Editing a minibinder against an Entelegynae guanylate cyclase

The target was a guanylate cyclase from Entelegynae, possibly a single domain of it.

Target sequence: MEQKLLWRAPELLRDPNAPPAGTQKGDVYSFGIILYEIIARSGPFGQIDKTPSEIIKCVMRRDRNPPFRPQVSKLEDAFDCIIDCMQECWAEEPEDRSDFKTIRTKLRPMRKGM

Starting binder: SDDDYILIKLILYAMKRAKSGGESYEHVFRILKIVFKVFGLDEVSDEEIDEIVRAVLSDDPDEVLKFVFSILKKYRRENQ

Predicted complex (target, then binder):
Amino acid sequence: MEQKLLWRAPELLRDPNAPPAGTQKGDVYSFGIILYEIIARSGPFGQIDKTPSEIIKCVMRRDRNPPFRPQVSKLEDAFDCIIDCMQECWAEEPEDRSDFKTIRTKLRPMRKGM
Amino acid sequence: SDDDYILIKLILYAMKRAKSGGESYEHVFRILKIVFKVFGLDEVSDEEIDEIVRAVLSDDPDEVLKFVFSILKKYRRENQ
């Protein structure tokens, strides 16, 4: 099944010759989806009326504005900095995605929520 | 450190998801590998990750923490 592709960055989904190990910016994208799962307590795109294959096709489209991503509007009680972090992680352009140090810095308020 | 604390919290949340969601070995492995990379622990071996994944899927939080602390002790000292 192709469910594992739900965490894969759109530029990697579009490229059948993408590196098997992926890329650092691709890993940042995947981390954003993982963070959404943890905070939303749901699957990678929440509860939506789409199959994994339909979701992947939506993510791959270059003509969507904004790009298809998990809906953060339902995360009312989450820290804004955490929401900003996941949204930066899944930016459409890899160069707009956070680096690992920035991610760690943005997540530090999670200490308070323990 | 603050980063180590957040790392541990994320791993424990992944464990809770695996318990409730019926998560596969492959998914938990992928989560841990990416989380370790983000937290500067990309030198952790697949075998070490496998041990944590198995503890997560066995719902054994003491064993999960034991392996995670062992990894932090080993690799944080080497990365300073």

All structures and outcomes here were computed by a predictive model, and none was measured in an assay.

1. In this model, V38Y appeared to leave the binder far worse at binding the target than the reference (the best design so far, here the starting one). The binder's V38, on helix 2, had nestled against target F31, F100 and I103, with a backbone hydrogen bond to R104. With tyrosine, the model could not place the binder reliably. The large polar ring probably did not fit a hydrophobic site suited to valine.

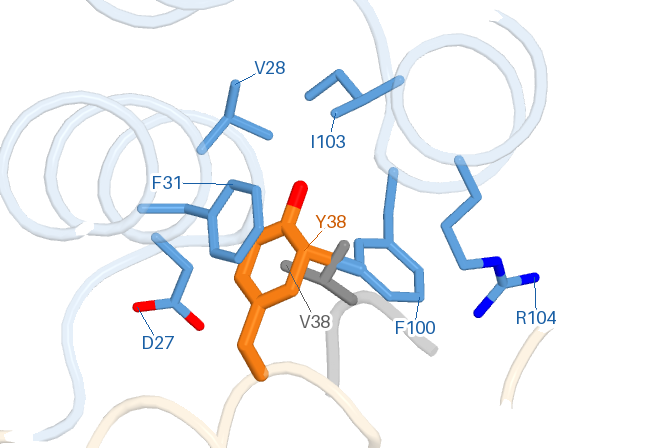
V38Y beside target D27, V28, F31, F100, I103 and R104, with the old side chain gray, the new one orange and target residues blue. Throughout, dashed lines are the polar contacts of just the one model drawn; a bond that most other predictions lack is treated as absent in the text.

2. Predicted affinity for the target improved after I31K. The helix 2 isoleucine had touched only target I34. Lysine kept that contact, reached target W7 and formed a salt bridge with target E37, while the binder's R17 lost its own bridge to E37 and its R30 left W7. Lysine probably suited the site because its hydrocarbon stem can lie along nonpolar residues while its charged tip meets an acid. This variant became the reference.

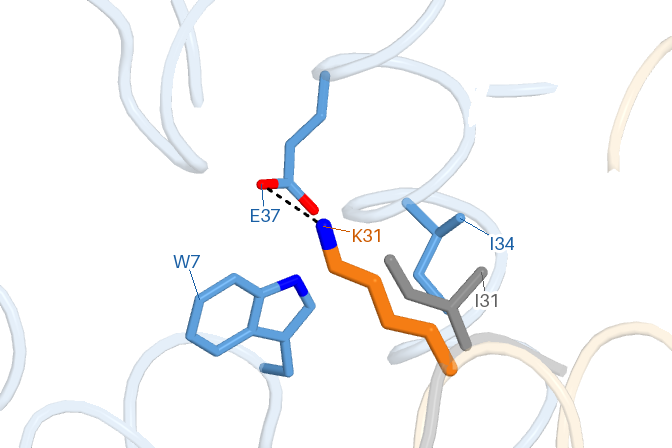
I31K with target W7, I34 and E37.

3. The predicted binding call for F39L was a large loss. Leucine still lay against target R104, as the helix 2 phenylalanine had. Elsewhere, the binder's Y13 and R17 gained interactions with target E37, but its I6, R17 and V35 came away from target R108, R41 and F31, respectively. A flat aromatic ring may have supported the arginine, and the seating of the whole binder, better than a branched side chain could.

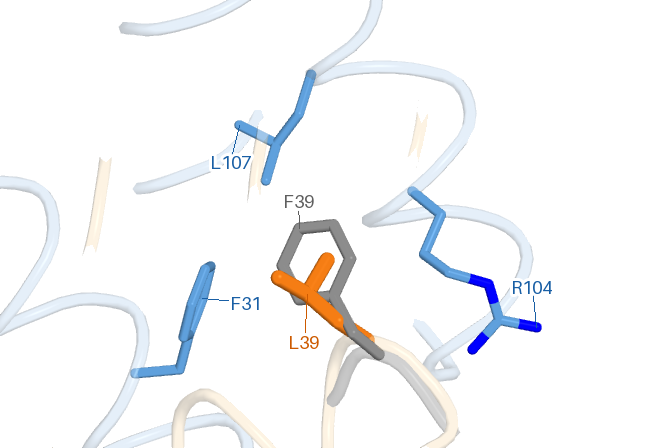
F39L with target F31, R104 and L107.

4. D3L likely left complex formation about the same. On helix 1, D3 had formed salt bridges with target R104 and R108. Leucine gave these up but rested against both arginines, while the binder's I6 gained target R111 and its F39 shifted from R104 to L107. Nonpolar contact may have made up for the lost charge pairing. The reference kept D3.

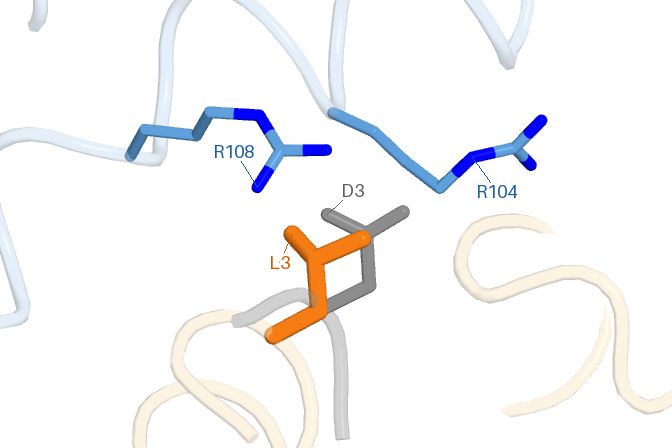
D3L with target R104 and R108.

5. Against the target, the variant combining R30E, I34Y and F39E was predicted to perform far worse than the reference. These helix 2 positions had contacted target K4, the F31 and I34 pair, and R104, respectively. The variant had no dependable bound arrangement. Crowding at binder position 34 or loss of the ring at 39 could have been responsible, but the edits could not be judged separately.

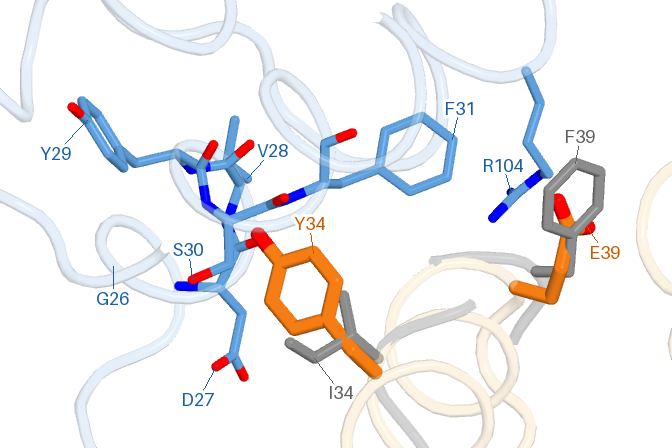
I34Y and F39E, with the variant laid onto the earlier design's pose, beside target G26, D27, V28, Y29, S30, F31 and R104.

6. Adding D3S, Y5F and I34N to the binder was expected to make binding much weaker. Binder D3 had paired with target R104 and R108, Y5 had leaned on R111, and binder I34 had covered target F31 and I34. Again the model found no convincing placement. A polar asparagine on a hydrophobic patch was a plausible cause, although no variant tested it alone.

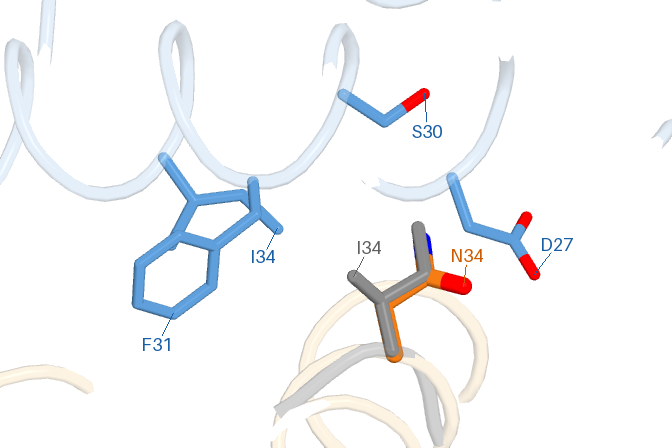
I34N, with the variant laid onto the earlier design's pose, beside target D27, S30, F31 and I34.

7. In this model, E23D appeared to leave the binder no better or worse at binding. E23, in a binder loop, had sat near the like-charged target E37, and the shorter aspartate made no lasting contact with the target. Any repulsion it relieved was apparently minor, and E23 stayed.

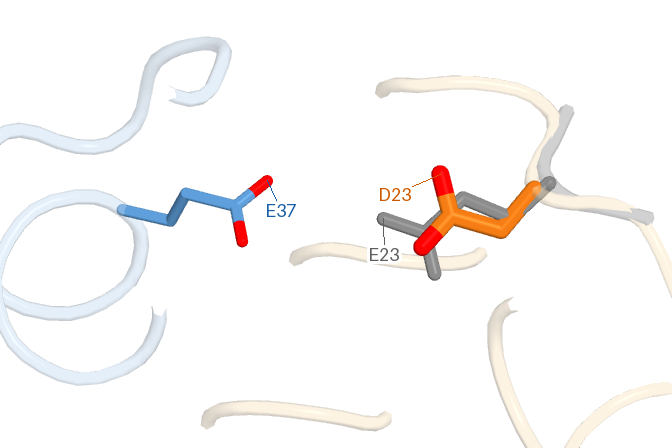
E23D with target E37.

8. Predicted affinity after D2E was essentially unchanged. Near the start of helix 1, D2 had touched target R108 and R111 and formed a salt bridge with the latter. Glutamate retained only the packing against R111. This bridge therefore seemed to contribute little, as is common for ion pairs exposed to water. The edit was not kept.

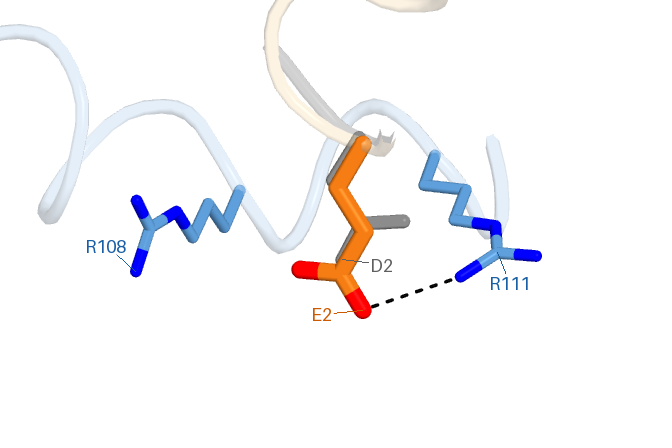
D2E with target R108 and R111.

9. The computed binding call for V38L was a large loss. Leucine met the same target F31, F100 and I103 as valine and kept the backbone hydrogen bond to R104, while the binder's K37 lost touch with F100. So small a change in contacts did not explain the size of the loss. Together with V38Y, it suggested that the site had little room for anything larger than valine.

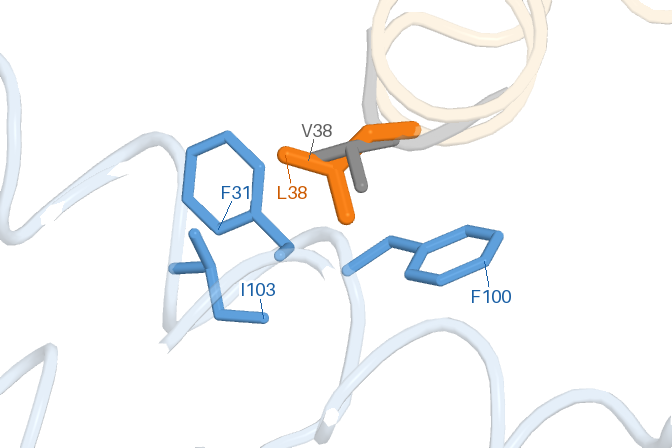
V38L with target F31, F100 and I103.

10. R30F likely favored complex formation. The helix 2 arginine had lain against target K4, and phenylalanine touched both K4 and W7. The binder also gained a hydrogen bond from K9 to the backbone of target G113, and contacts from its R17 to target I38 and its I34 to target D27, although its E26 lost a salt bridge with K4. Setting a ring against tryptophan and removing a positive charge near lysine may both have helped. This variant, carrying K31 and F30, became the reference.

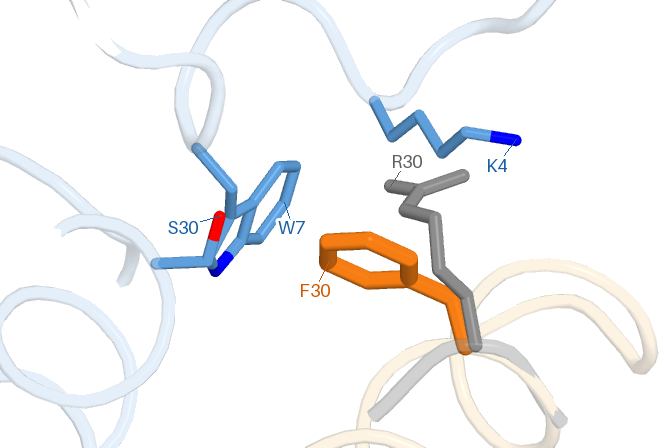
R30F with target K4, W7 and S30.

11. Against the target, the Y5R variant was predicted to perform on par with the reference. Arginine lay along target R111 on helix 1's behalf just as tyrosine had, and the binder's K9 lost its hydrogen bond to target G113. Tolerance of a like charge suggested that position 5 was fairly exposed and did not need its ring. The edit was set aside.

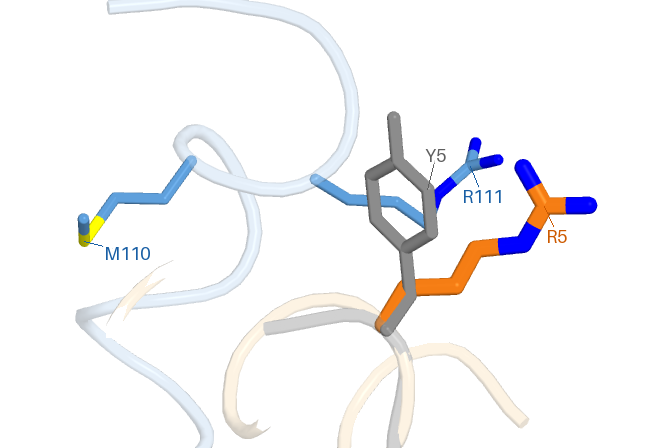
Y5R with target M110 and R111.

12. Adding V38L to the reference that now carried F30 was expected to make binding weaker. Leucine kept valine's contacts and also pressed on target R104, and the binder's K9 reached target M114. However, binder D3, R17 and F30 lost their packing against target R104, I38 and K4, respectively. The penalty was milder than before, but it again suggested that extra bulk here unsettled the rest of the interface.

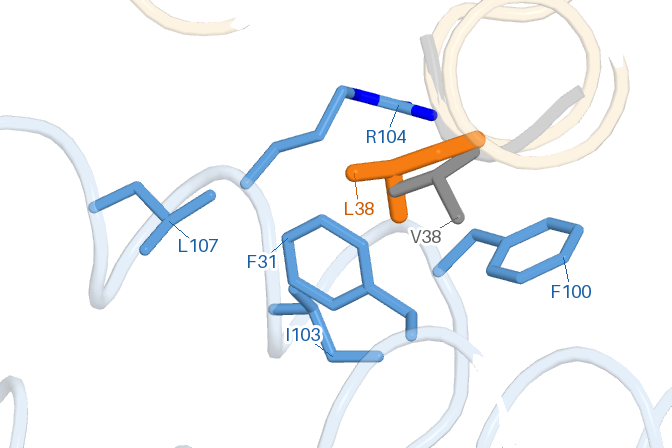
V38L with target F31, F100, I103, R104 and L107.

13. In this model, H27Y appeared to leave the binder about as good at binding as before. The helix 2 histidine had touched target Q3 and W7, whereas tyrosine touched only W7. Either ring seemed adequate beside the tryptophan, and the Q3 contact apparently mattered little. H27 was retained.

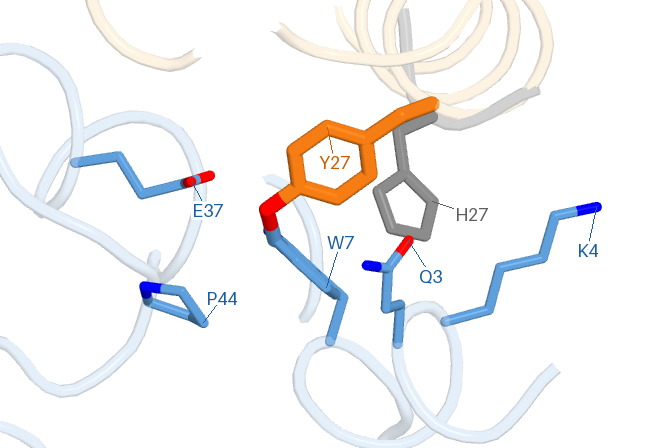
H27Y with target Q3, K4, W7, E37 and P44.

14. Predicted affinity was reduced after K31I. Restoring isoleucine preserved the contact with target I34 but removed the one with W7 and the salt bridge to E37. The binder's R17 and H27 engaged target E37 instead, while its Y13 and R17 slipped off target M110 and I38. These substitute bonds did not appear to compensate, which supported the earlier case for lysine at this position.

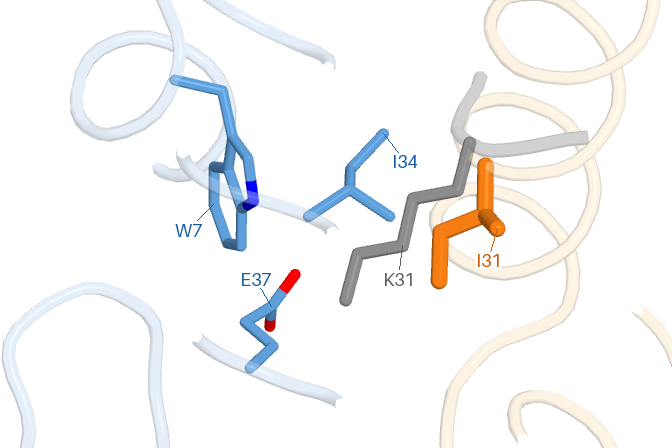
K31I with target W7, I34 and E37.

15. The predicted binding call for Y5D, I6V and F39Y together was a gain. D5 stayed against target R111 and added a salt bridge to it. V6 kept isoleucine's contacts with target L107, R108, M110 and R111, and Y39 kept a ring against R104. The binder's K9 also gained packing and a hydrogen bond to the backbone of target R111, while its D2 left R108. An acid suited this arginine-rich surface, but no edit could be credited individually. All three were carried into the new reference.

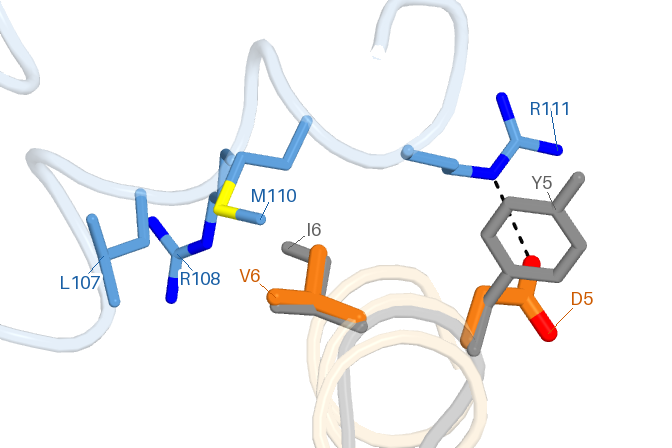
I6V and Y5D with target L107, R108, M110 and R111.

16. S20E likely had no real effect on complex formation. The helix 1 serine had made no persistent contact with the target, and glutamate only grazed target R41. The opposite charges formed no salt bridge, perhaps because the position lay too far toward the edge of the interface. S20 stayed.

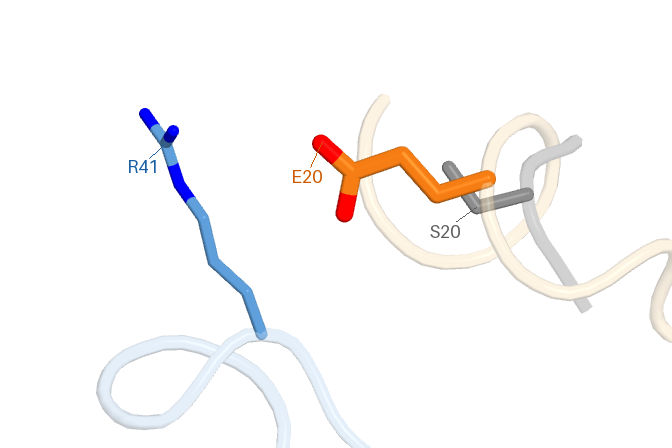
S20E with target R41.

17. Against the target, the variant with V6D, R17K and V35D was predicted to perform far worse than the reference. D6 formed salt bridges with target R108 and R111 but abandoned valine's packing, including that on L107 and M110. On helix 1, R17 had spanned target E37, I38, R41 and S42, hydrogen bonding to the backbone of the last two. Lysine kept the E37 contact and the S42 bond and added a bridge to E37. D35 scarcely reached target F31, which valine had covered, and the binder's Y13 left target M110. The new ion pairs probably could not repay the lost hydrophobic contact, though the blame could not be divided among the edits.

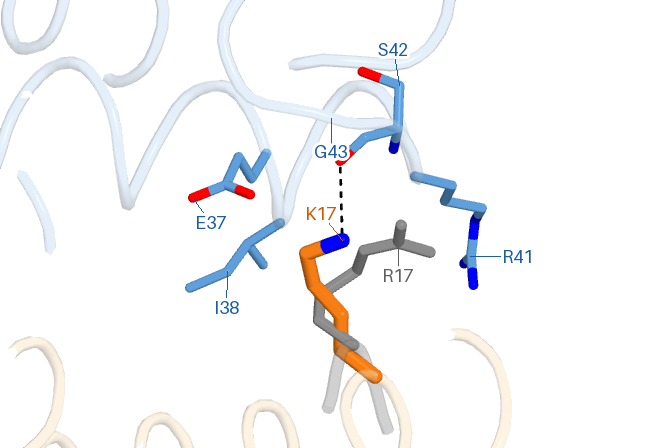
R17K with target E37, I38, R41, S42 and G43.

18. Adding D5E, R17Y and K73E to the binder was expected to make binding weaker. E5 preserved the packing and salt bridge with target R111, and position 73, on helix 4, had no sustained target contact in either form. Y17 touched target R41 and S42 and hydrogen bonded to the backbone of S42 and G43, but lost arginine's contacts with E37 and I38 and its bond to R41. The contacts pointed to R17Y as the likeliest cause, without isolating it.

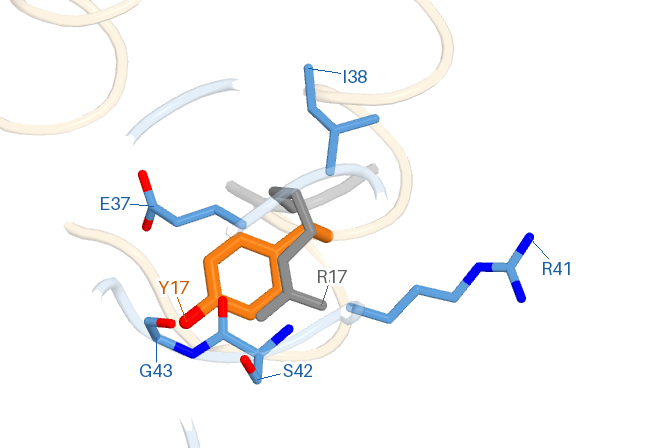
R17Y with target E37, I38, R41, S42 and G43.

19. In this model, Y39K appeared to leave the binder far worse at binding. Tyrosine had rested on target R104, which lysine hardly reached. The binder's D3 lost its packing and salt bridge with R104, and its D2 lost packing on R111. New contacts from binder L10 to target I38 and from Y13 to target E37 did not make up for this. Charge repulsion may have contributed, but the failure of neutral leucine here suggested that the missing ring also mattered.

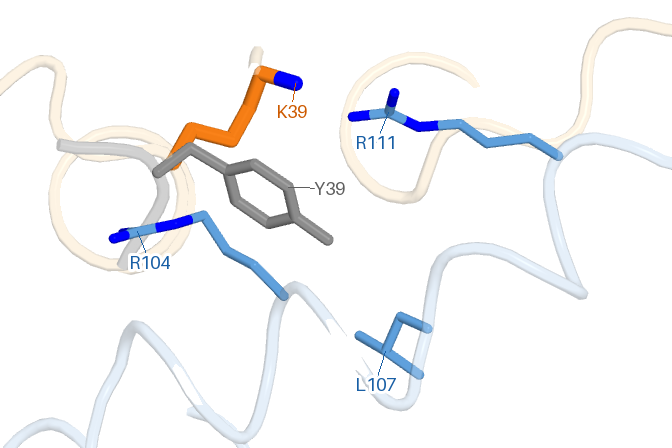
Y39K with target R104, L107 and R111.

The best design overall was variant 15, which carried Y5D, I6V, R30F, I31K and F39Y. It was predicted to bind far better than the starting design, with a confidently modelled interface.

Final binder: SDDDDVLIKLILYAMKRAKSGGESYEHVFFKLKIVFKVYGLDEVSDEEIDEIVRAVLSDDPDEVLKFVFSILKKYRRENQ

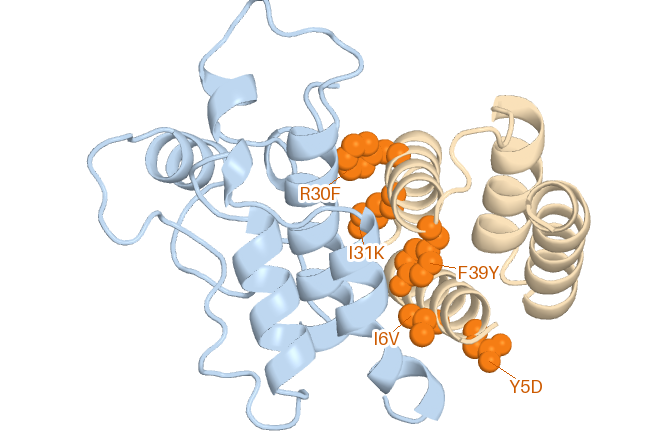
The final complex, with the target pale blue, the binder pale orange and the side chains that differ from the start as orange spheres.

Against this target, the predictions favored a closely fitted hydrophobic center. Binder V38 belonged against target F31, F100 and I103, with binder V6, L10, I34 and V35 covering the surface around target F31, I34, L107 and M110. Position 39 did best with an aromatic ring against target R104. Near target W7, the preferred residues were phenylalanine at binder position 30 and lysine at 31, which also reached target E37. Arginine at binder position 17 and the neighboring Y13 held the region around target I38, and acids at 2, 3 and 5 complemented the target's arginines, though each of these three positions tolerated change.

The predictions argued most clearly against enlarging V38, removing the ring at 39 or returning position 31 to isoleucine. Polar or charged replacements at 6, 34 and 35, and substitutions for R17, were also disfavored, although only in combination with other edits. An added salt bridge seemed most useful when the packing around it was preserved.